Side-chain chemistry in a minibinder for the ribonuclease VapC

A protein surface that mixes nonpolar side chains with acidic groups and exposed backbone poses a double problem. A binder has to cover the nonpolar parts closely, yet each polar group it shields from water needs a new partner. The site considered here, on the ribonuclease VapC from the Terrabacteria group, is such a surface, assembled from helices, strands and loops.

The target sequence is: MLVYADASALVKLVRDEAESGALRSYLEGADLVSSAIVLAEVSRAVRRAATDDPRLPLELLLDRATAVLDAVARIPVDEPLLFSAGAIAEPGLRALDAIHVAAALSISPVDAFVSYDQRQSAAARLSGLRTVTPG

The starting minibinder, 66 residues long, is: SVDEEEVFREVPDTPEVRRKKRIFRTMIENQSKLLPELQAQGLSREAFDAAAIAFARQFFGLPPAQ

The predicted pose of the binder on its target:
């Protein structure tokens, strides 16, 4: 099973959240792919969570983020991909969200596009991707 | 001109690598459909091919070409 997962999904593999159990069960045995931008997005999300809750074990979560990201095949961001992202028809879609949809399309067909961002998932579905939100 | 098969010679022939090769070839096919639009925006064929090689090397865990 080939699954594209965005940063919102990968963060749930780093932190235990309500949906994390369902997500791990869904992804069991899957080949995970994402965009290279998740190297920045996941680290920033973990650091933001630790700022919001100082009791979170930041160093442990950053180590988990490294392990999660090392297990994910990451699509480089280059000009062909960026042009594809700019052409996605949803005008309100944020640039980073558009890059995720374009990256998934560049390797399509995929068995699932997994995101917990509703606007990104809606744009992915309108682009012909099969969206899944475990939990 | 880009020679993708030269990059593929640098990686072992495992089931995981074969799966990644299929993903890469699918990506190149999908991206090549955009090449006319990219050329209209000023991207040369040479720059497109160079981007494909750089992508392949990064995707397969190889050092950058020299």
């Amino acid at each position: 099973m080939l699954v594209y997962a965005d940063a919102s999904a990968l963060v749930k593999l780093v932190r235990d959240e309500a949906e994390s159990g369902a997500l791990r069960s869904y992804l069991e045995g899957a080949d995970l792919v994402s965009s290279a931008i998740v190297l920045a997005e996941v680290s920033r999300a973990v650091r933001r969570a630790a700022t919001d809750d100082p009791r979170l074990p930041l160093e442990l979560l950053l180590d988990r983020a490294t392990a999660v990201l090392d297990a994910v095949a990451r699509i480089p961001v280059d000009e062909p991909l960026l042009f594809s992202a700019g052409a996605i028809a949803e005008p309100g879609l944020r640039a980073l969200d558009a890059i995720h949809v374009a990256a998934a399309l560049s390797i399509s067909p995929v068995d699932a596009f997994v995101s917990y961002d509703q606007r990104q998932s809606a744009a992915a579905r309108l682009s012909g991707l099969r969206t899944v939100t475990p939990g | 001109s880009v020679d993708e098969e030269e990059v593929f010679r640098e990686v072992p022939d495992t089931p995981e690598v074969r799966r990644k090769k299929r993903i890469f070839r699918t990506m190149i096919e999908n991206q090549s459909k955009l090449l006319p639009e990219l050329q209209a925006q000023g991207l040369s064929r040479e720059a497109f091919d160079a981007a494909a090689i750089a992508f392949a090397r990064q995707f397969f865990g190889l050092p950058p070409a020299q």

All structures here are predicted, and each verdict on binding is computed from them rather than measured.

At the start, the binder's second helix lays Ile23, Thr26 and Met27 against target Ile107 and extends toward target Pro80 and Phe83. A loop leads into the third helix, which runs past target Pro80, Pro76 and Ala73. Each design below is made from, and compared with, the best sequence so far, called the working design.

With L43N/Q58T, the predicted association with the target deteriorates. Binder Leu43, in the loop, normally rests on target Pro80, and binder Gln58, in the third helix, on target Pro76. The variant has no reliably predicted placement, so its contacts are unknown. A polar asparagine and a short threonine may each cover a proline ring less well, but their effects cannot be separated.

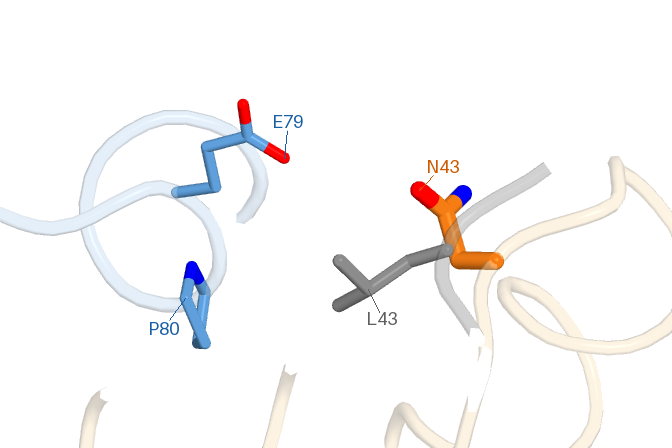
L43N near target Glu79 and Pro80, with the variant overlaid on the earlier pose, the old side chain in gray, the new one in orange and target residues in blue. The close-ups each come from a single predicted structure, whose polar contacts are dashed; a bond that most other predictions lack is treated as absent in the text.

The modelled interaction between the target and the N30Y variant suffers. Binder Asn30, in the second helix, hydrogen bonds to the target backbone at Leu105, Ser106 and Ser108. No dependable pose emerges with tyrosine, whose large ring probably cannot put a polar group where the compact amide sits.

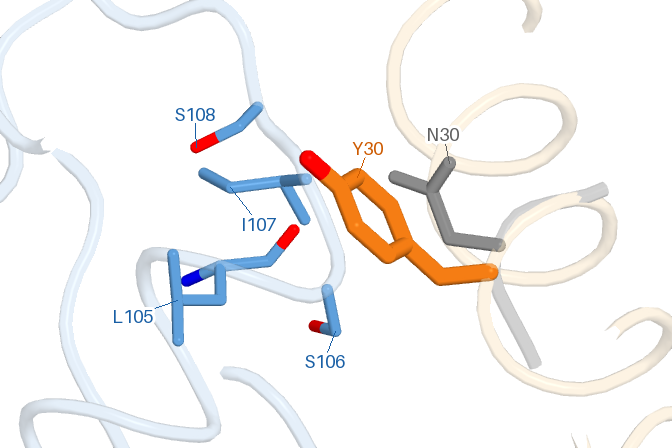
N30Y, overlaid on the earlier pose, beside target Leu105 through Ser108.

F59I on the binder lowers predicted binding. Phe59, in the third helix, lies against target Ala73, a small strand residue. The isoleucine variant cannot be placed with confidence; its shorter, branched side chain may fail to reach the surface covered by the ring.

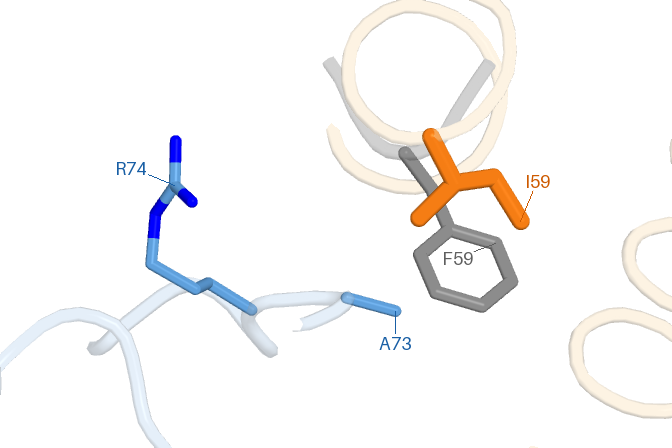
F59I beside target Ala73 and Arg74.

The N30Q/A51L design looks like a step backward in the predictions. Glutamine keeps the amide that binder Asn30 offers to the target backbone but adds a methylene, while leucine enlarges binder Ala51, a third-helix residue that only grazes target Asp78. A misplaced amide or crowding near the acid could be responsible, though the pose is too uncertain to tell.

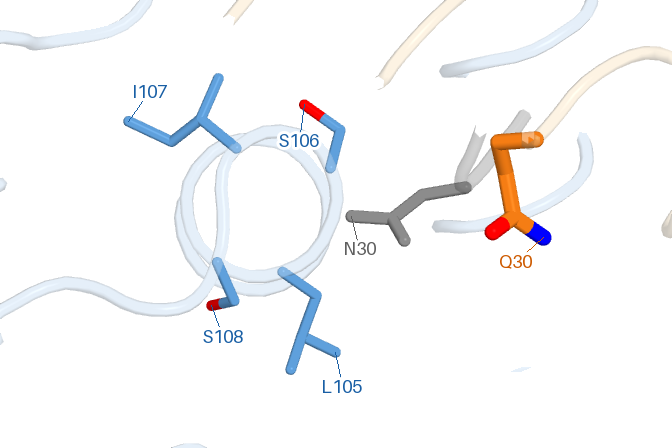
N30Q, superimposed on the earlier pose, with target Leu105 through Ser108.

N30I/L38W is predicted to weaken binding. Isoleucine cannot make the side-chain hydrogen bonds of binder Asn30, and tryptophan adds considerable bulk where binder Leu38, in the second helix, meets target Pro80 and Phe83. No trustworthy arrangement results, and neither substitution can be blamed alone.

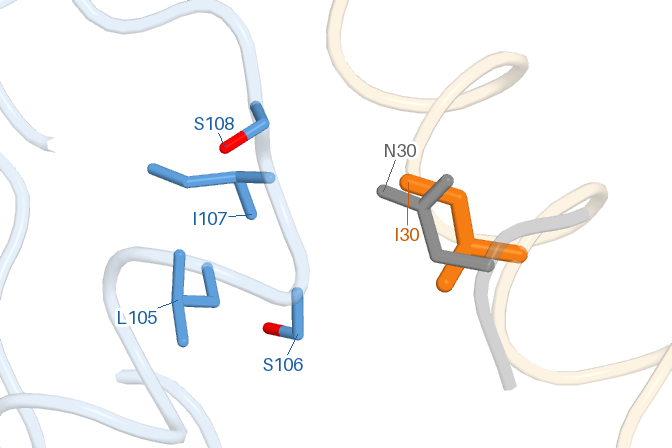
N30I beside target Leu105 through Ser108.

When N30E/L43V is introduced, computed binding declines. Glutamate replaces the amide of binder Asn30 with a charged group that cannot donate hydrogen bonds to backbone carbonyls. Valine shortens the binder loop residue that covers target Pro80. Both are plausible costs, but the new contacts remain unresolved.

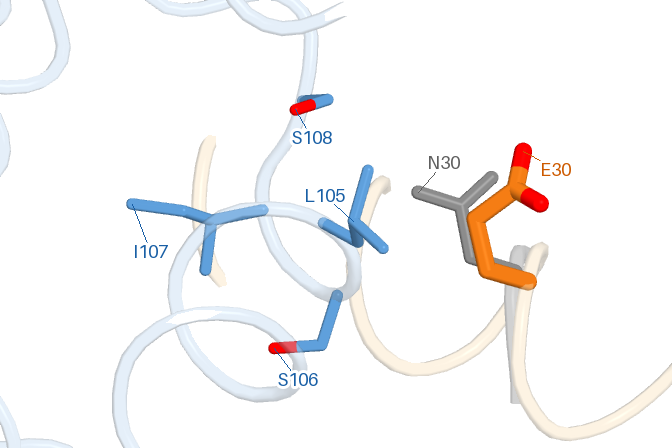
N30E, laid onto the earlier pose, with target Leu105 through Ser108.

With L43D/F59E, the modelled association seems to deteriorate. Binder Leu43 and Phe59 present hydrocarbon to target Pro80 and Ala73, and both become acids. The variant finds no convincing pose. Carboxylates are costly to remove from water, and the target's nearby Asp78 and Glu79 may also repel them.

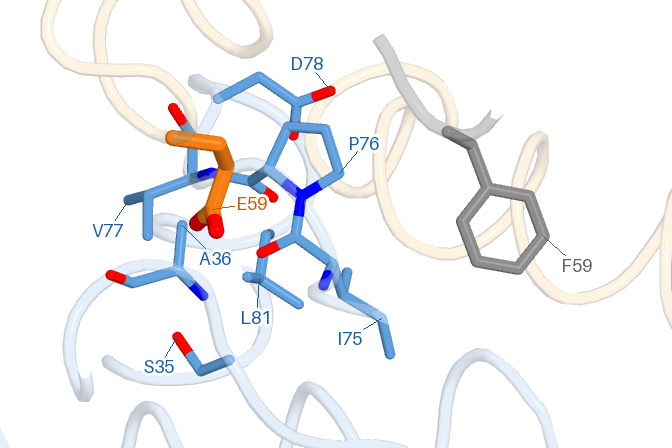
F59E, overlaid on the earlier pose, with target residues including Ala36, Ile75, Pro76 and Asp78.

The predicted interaction between the target and the Q58N variant suffers. Binder Gln58 leans on target Pro76, and asparagine retains its amide on a chain one carbon shorter. Although the variant's placement is uncertain, the comparison suggests that reach matters here more than the amide itself.

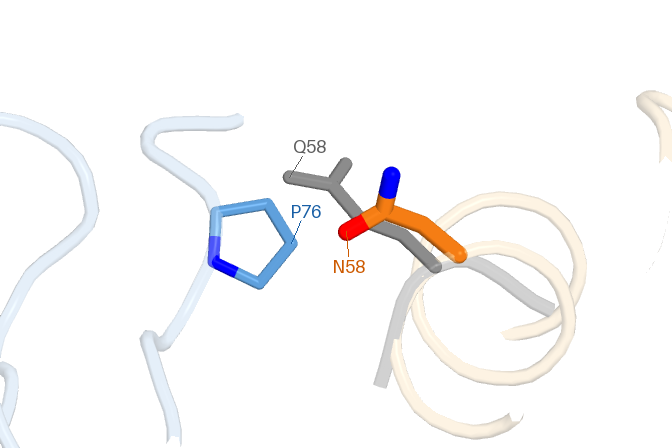
Q58N beside target Pro76.

F55L/F59I on the binder leaves predicted binding about level. Binder Phe55, in the third helix, covers target Ile75 and Pro76, whereas leucine keeps only Pro76. Binder Ile59 makes no persistent contact, but binder Met27 now reaches target Ile75. Since F59I alone is unfavorable, Leu55 appears to compensate, perhaps by letting the helices settle differently. The starting sequence remains the working design.

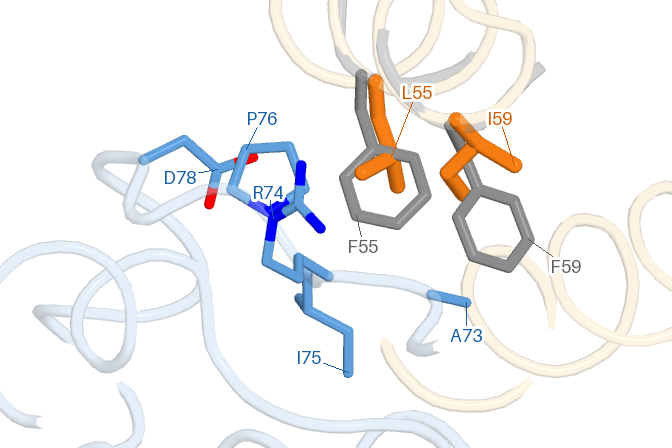
F55L/F59I with target Ala73 through Pro76 and Asp78.

The L38K design looks like a setback for computed binding. Lysine places a charge where binder Leu38 meets the nonpolar rings of target Pro80 and Phe83. No reliable pose is obtained, and a likely explanation is that this patch repays too little of the cost of dehydrating an ammonium group.

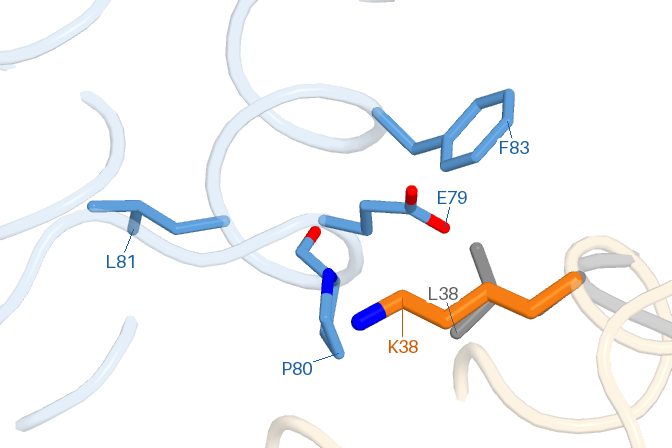
L38K, superimposed on the earlier pose, with target Glu79, Pro80, Leu81 and Phe83.

R19K/L38F is predicted to strengthen binding greatly. In the binder's second helix, Lys19 preserves the salt bridge that arginine makes with target Asp31, and Phe38 takes over leucine's contacts with target Pro80 and Phe83. Elsewhere, binder Phe59 gains target Pro76, while binder Asn30 loses its hydrogen bond to target Leu105. An aromatic face often fits well against proline and phenylalanine, which makes Phe38 an attractive explanation, but this design does not isolate it. Both substitutions enter the working design.

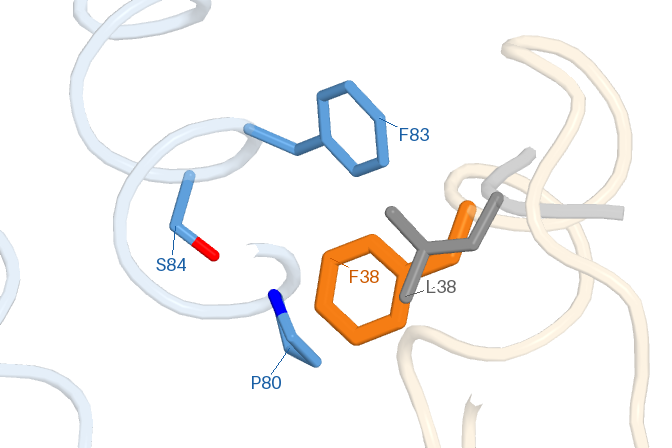
L38F with target Pro80, Phe83 and Ser84.

When F55S is introduced into this new working design, predicted binding improves by a wide margin. Binder Ser55 gives up the ring's contact with target Ile75, stays against Pro76 and forms a hydrogen bond to Asp78. Binder Ala51 also settles onto that aspartate. The small hydroxyl side chain probably allows a closer approach while giving the carboxylate a partner, which illustrates how less nonpolar area can make a better fit. F55S is carried forward.

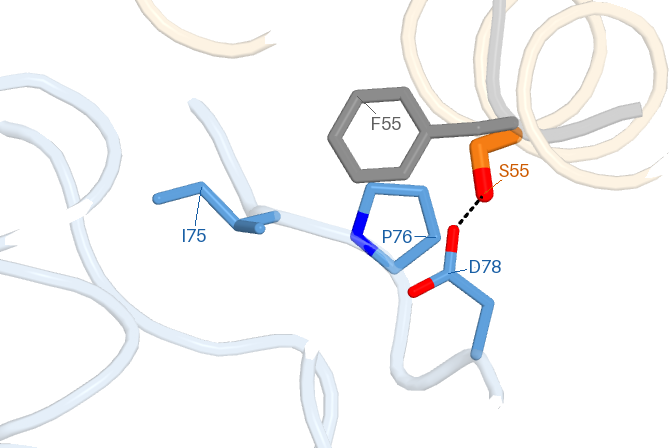
F55S with target Ile75, Pro76 and Asp78.

With Q58E, the computed association seems to hold. Binder Glu58 rests on target Pro76 just as glutamine does. Set beside the poorer result for asparagine, obtained in the starting sequence, this suggests that length matters more than charge here. The working design keeps Gln58.

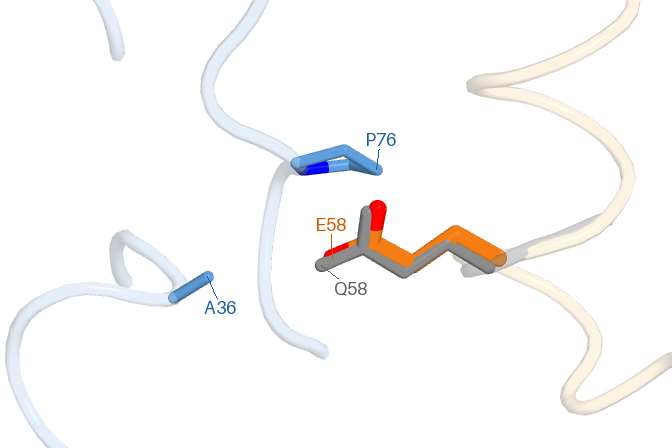
Q58E with target Ala36 and Pro76.

The modelled interaction between the target and the F38V variant suffers severely. Binder Val38 still touches target Pro80 and Phe83, but binder Met27 loses target Ser106 and binder Phe59 loses target Ile75. Touching the same residues is not the same as covering them, and the smaller side chain seems to unsettle both helices. Phe38 stays.

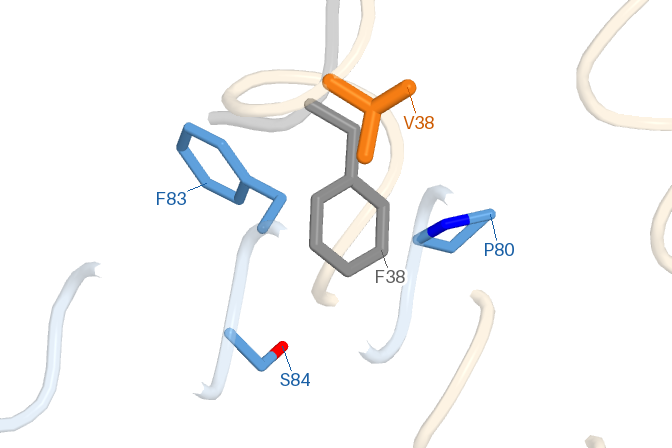
F38V with target Pro80, Phe83 and Ser84.

Q31N/F59L on the binder sends predicted binding sharply down. Binder Gln31, in the second helix, only brushes target Asp78, Pro80, Leu81 and Ser106, and asparagine is similarly peripheral. Binder Phe59 by now spans target Ala73 through Pro76, whereas leucine merely skims Arg74 and Pro76. Binder Met27 also loses target Ser106, although binder Ile23 gains target Val33. The missing ring is the likelier cause, but Q31N may contribute.

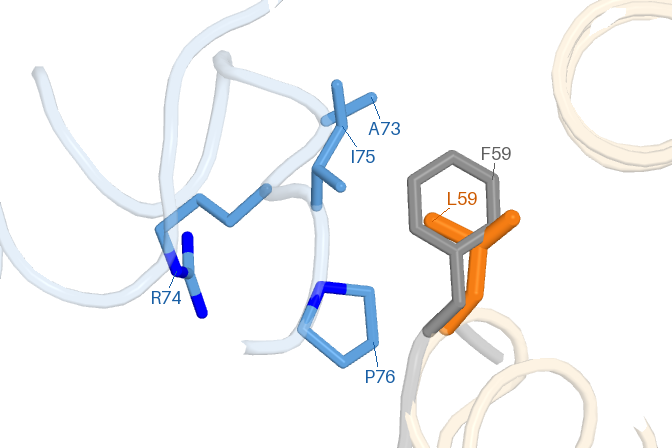
F59L with target Ala73 through Pro76.

The N30W design looks like a step backward in modelled binding. Binder Trp30 lies against target Ser84, Leu105 and Ser106, and binder Met27 gains a backbone-to-backbone hydrogen bond with target Ser106. However, the asparagine's hydrogen bonds to the target backbone at Ser106 and Ser108 disappear. The added packing apparently does not make up for them.

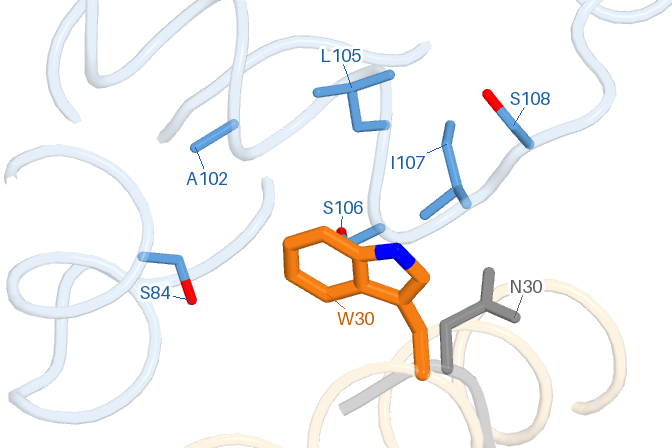
N30W with target Ser84, Ala102 and Leu105 through Ser108.

Q31R/S55F is predicted to weaken binding. Unlike the loosely engaged glutamine, binder Arg31 forms a salt bridge with target Asp78 and presses on Pro80. Binder Phe55 regains target Ile75 but forfeits the serine's hydrogen bond to Asp78, and binder Phe48 loses target Pro80. Given the earlier result for F55S, the reversal probably explains the decline, which the new salt bridge does not prevent.

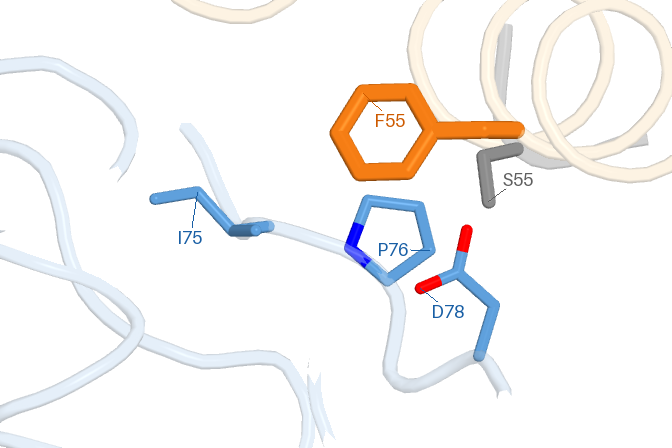
S55F with target Ile75, Pro76 and Asp78.

When F38Y/D49V is introduced, computed binding holds steady. Binder Tyr38 keeps the ring contacts with target Pro80 and Phe83 and adds a hydrogen bond to Ser84. Binder position 49, in the third helix, has no lasting target contact as either aspartate or valine. The new hydrogen bond may simply replace one with water. Neither substitution is retained.

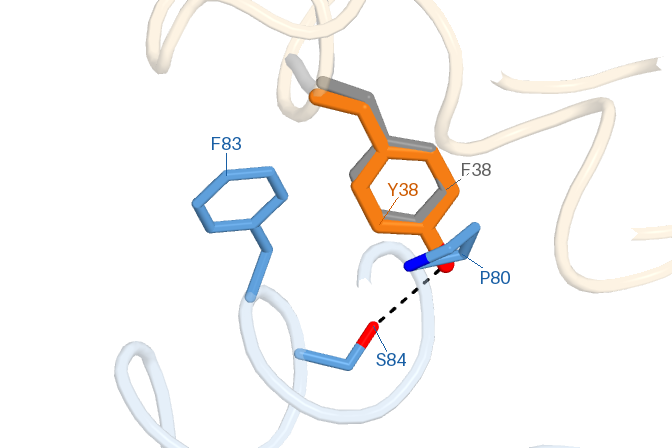
F38Y with target Pro80, Phe83 and Ser84.

With Q31L, the predicted association seems unchanged. Binder Leu31 rests against target Ser106 in place of glutamine's glancing contacts. Hydrocarbon against a small polar residue probably offers little, and the working design keeps Gln31.

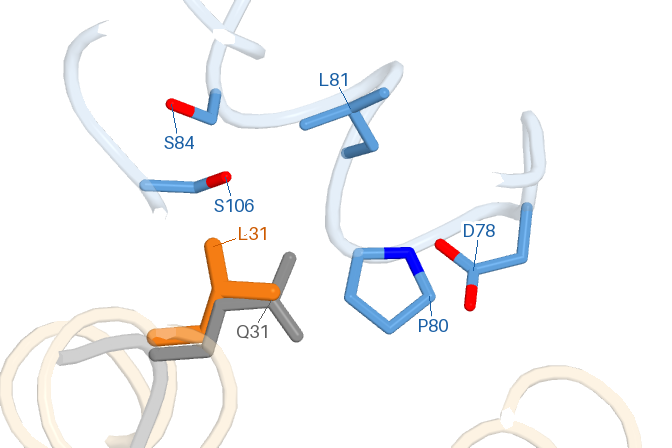
Q31L with target Asp78, Pro80, Leu81, Ser84 and Ser106.

The best design of the series carries R19K/L38F/F55S and is predicted to bind far better than the start, with a confidently modelled interface. Its sequence is: SVDEEEVFREVPDTPEVRKKKRIFRTMIENQSKLLPEFQAQGLSREAFDAAAIASARQFFGLPPAQ

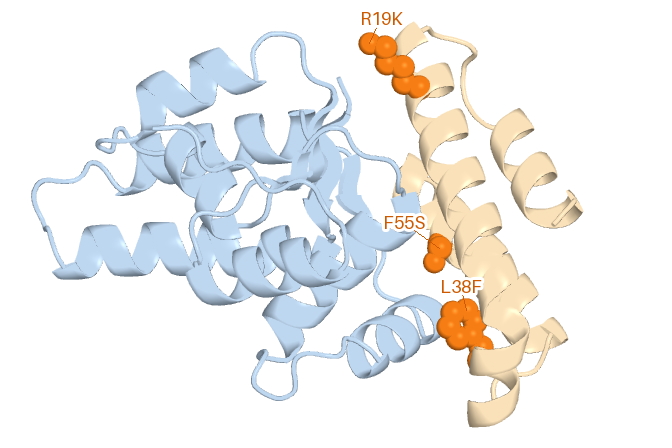
The final complex, with the target in pale blue, the binder in pale orange and the side chains of R19K/L38F/F55S as orange spheres.

The predictions favor a binder with aromatic rings on two nonpolar patches. At binder position 38, phenylalanine covers target Pro80 and Phe83; tyrosine appears acceptable, while valine and lysine are disfavored. At binder position 59, phenylalanine covers target Ala73 through Pro76, and every design lacking it fares worse except the one that pairs Ile59 with Leu55.

Alongside these rings, the predictions favor small, well-placed polar groups: binder Asn30 against the target backbone at Ser106 and Ser108, and binder Ser55 against target Asp78. Large aromatic residues are best avoided at both positions. Binder position 58 appears to need the reach of glutamine or glutamate to cover target Pro76, whereas no design altered at position 31 brings a gain.

The rest of the modelled interface comes from binder Lys19 paired with target Asp31, binder Ile23, Thr26 and Met27 around target Ile107, and binder Gln41, Leu43, Phe48 and Ala51 around target Pro80 and Phe83. Leu43 is prudent to keep, although its replacements appear only alongside other substitutions. Throughout, the predictions favor matching each side chain's size and polarity to its own patch of the target over simply adding contacts.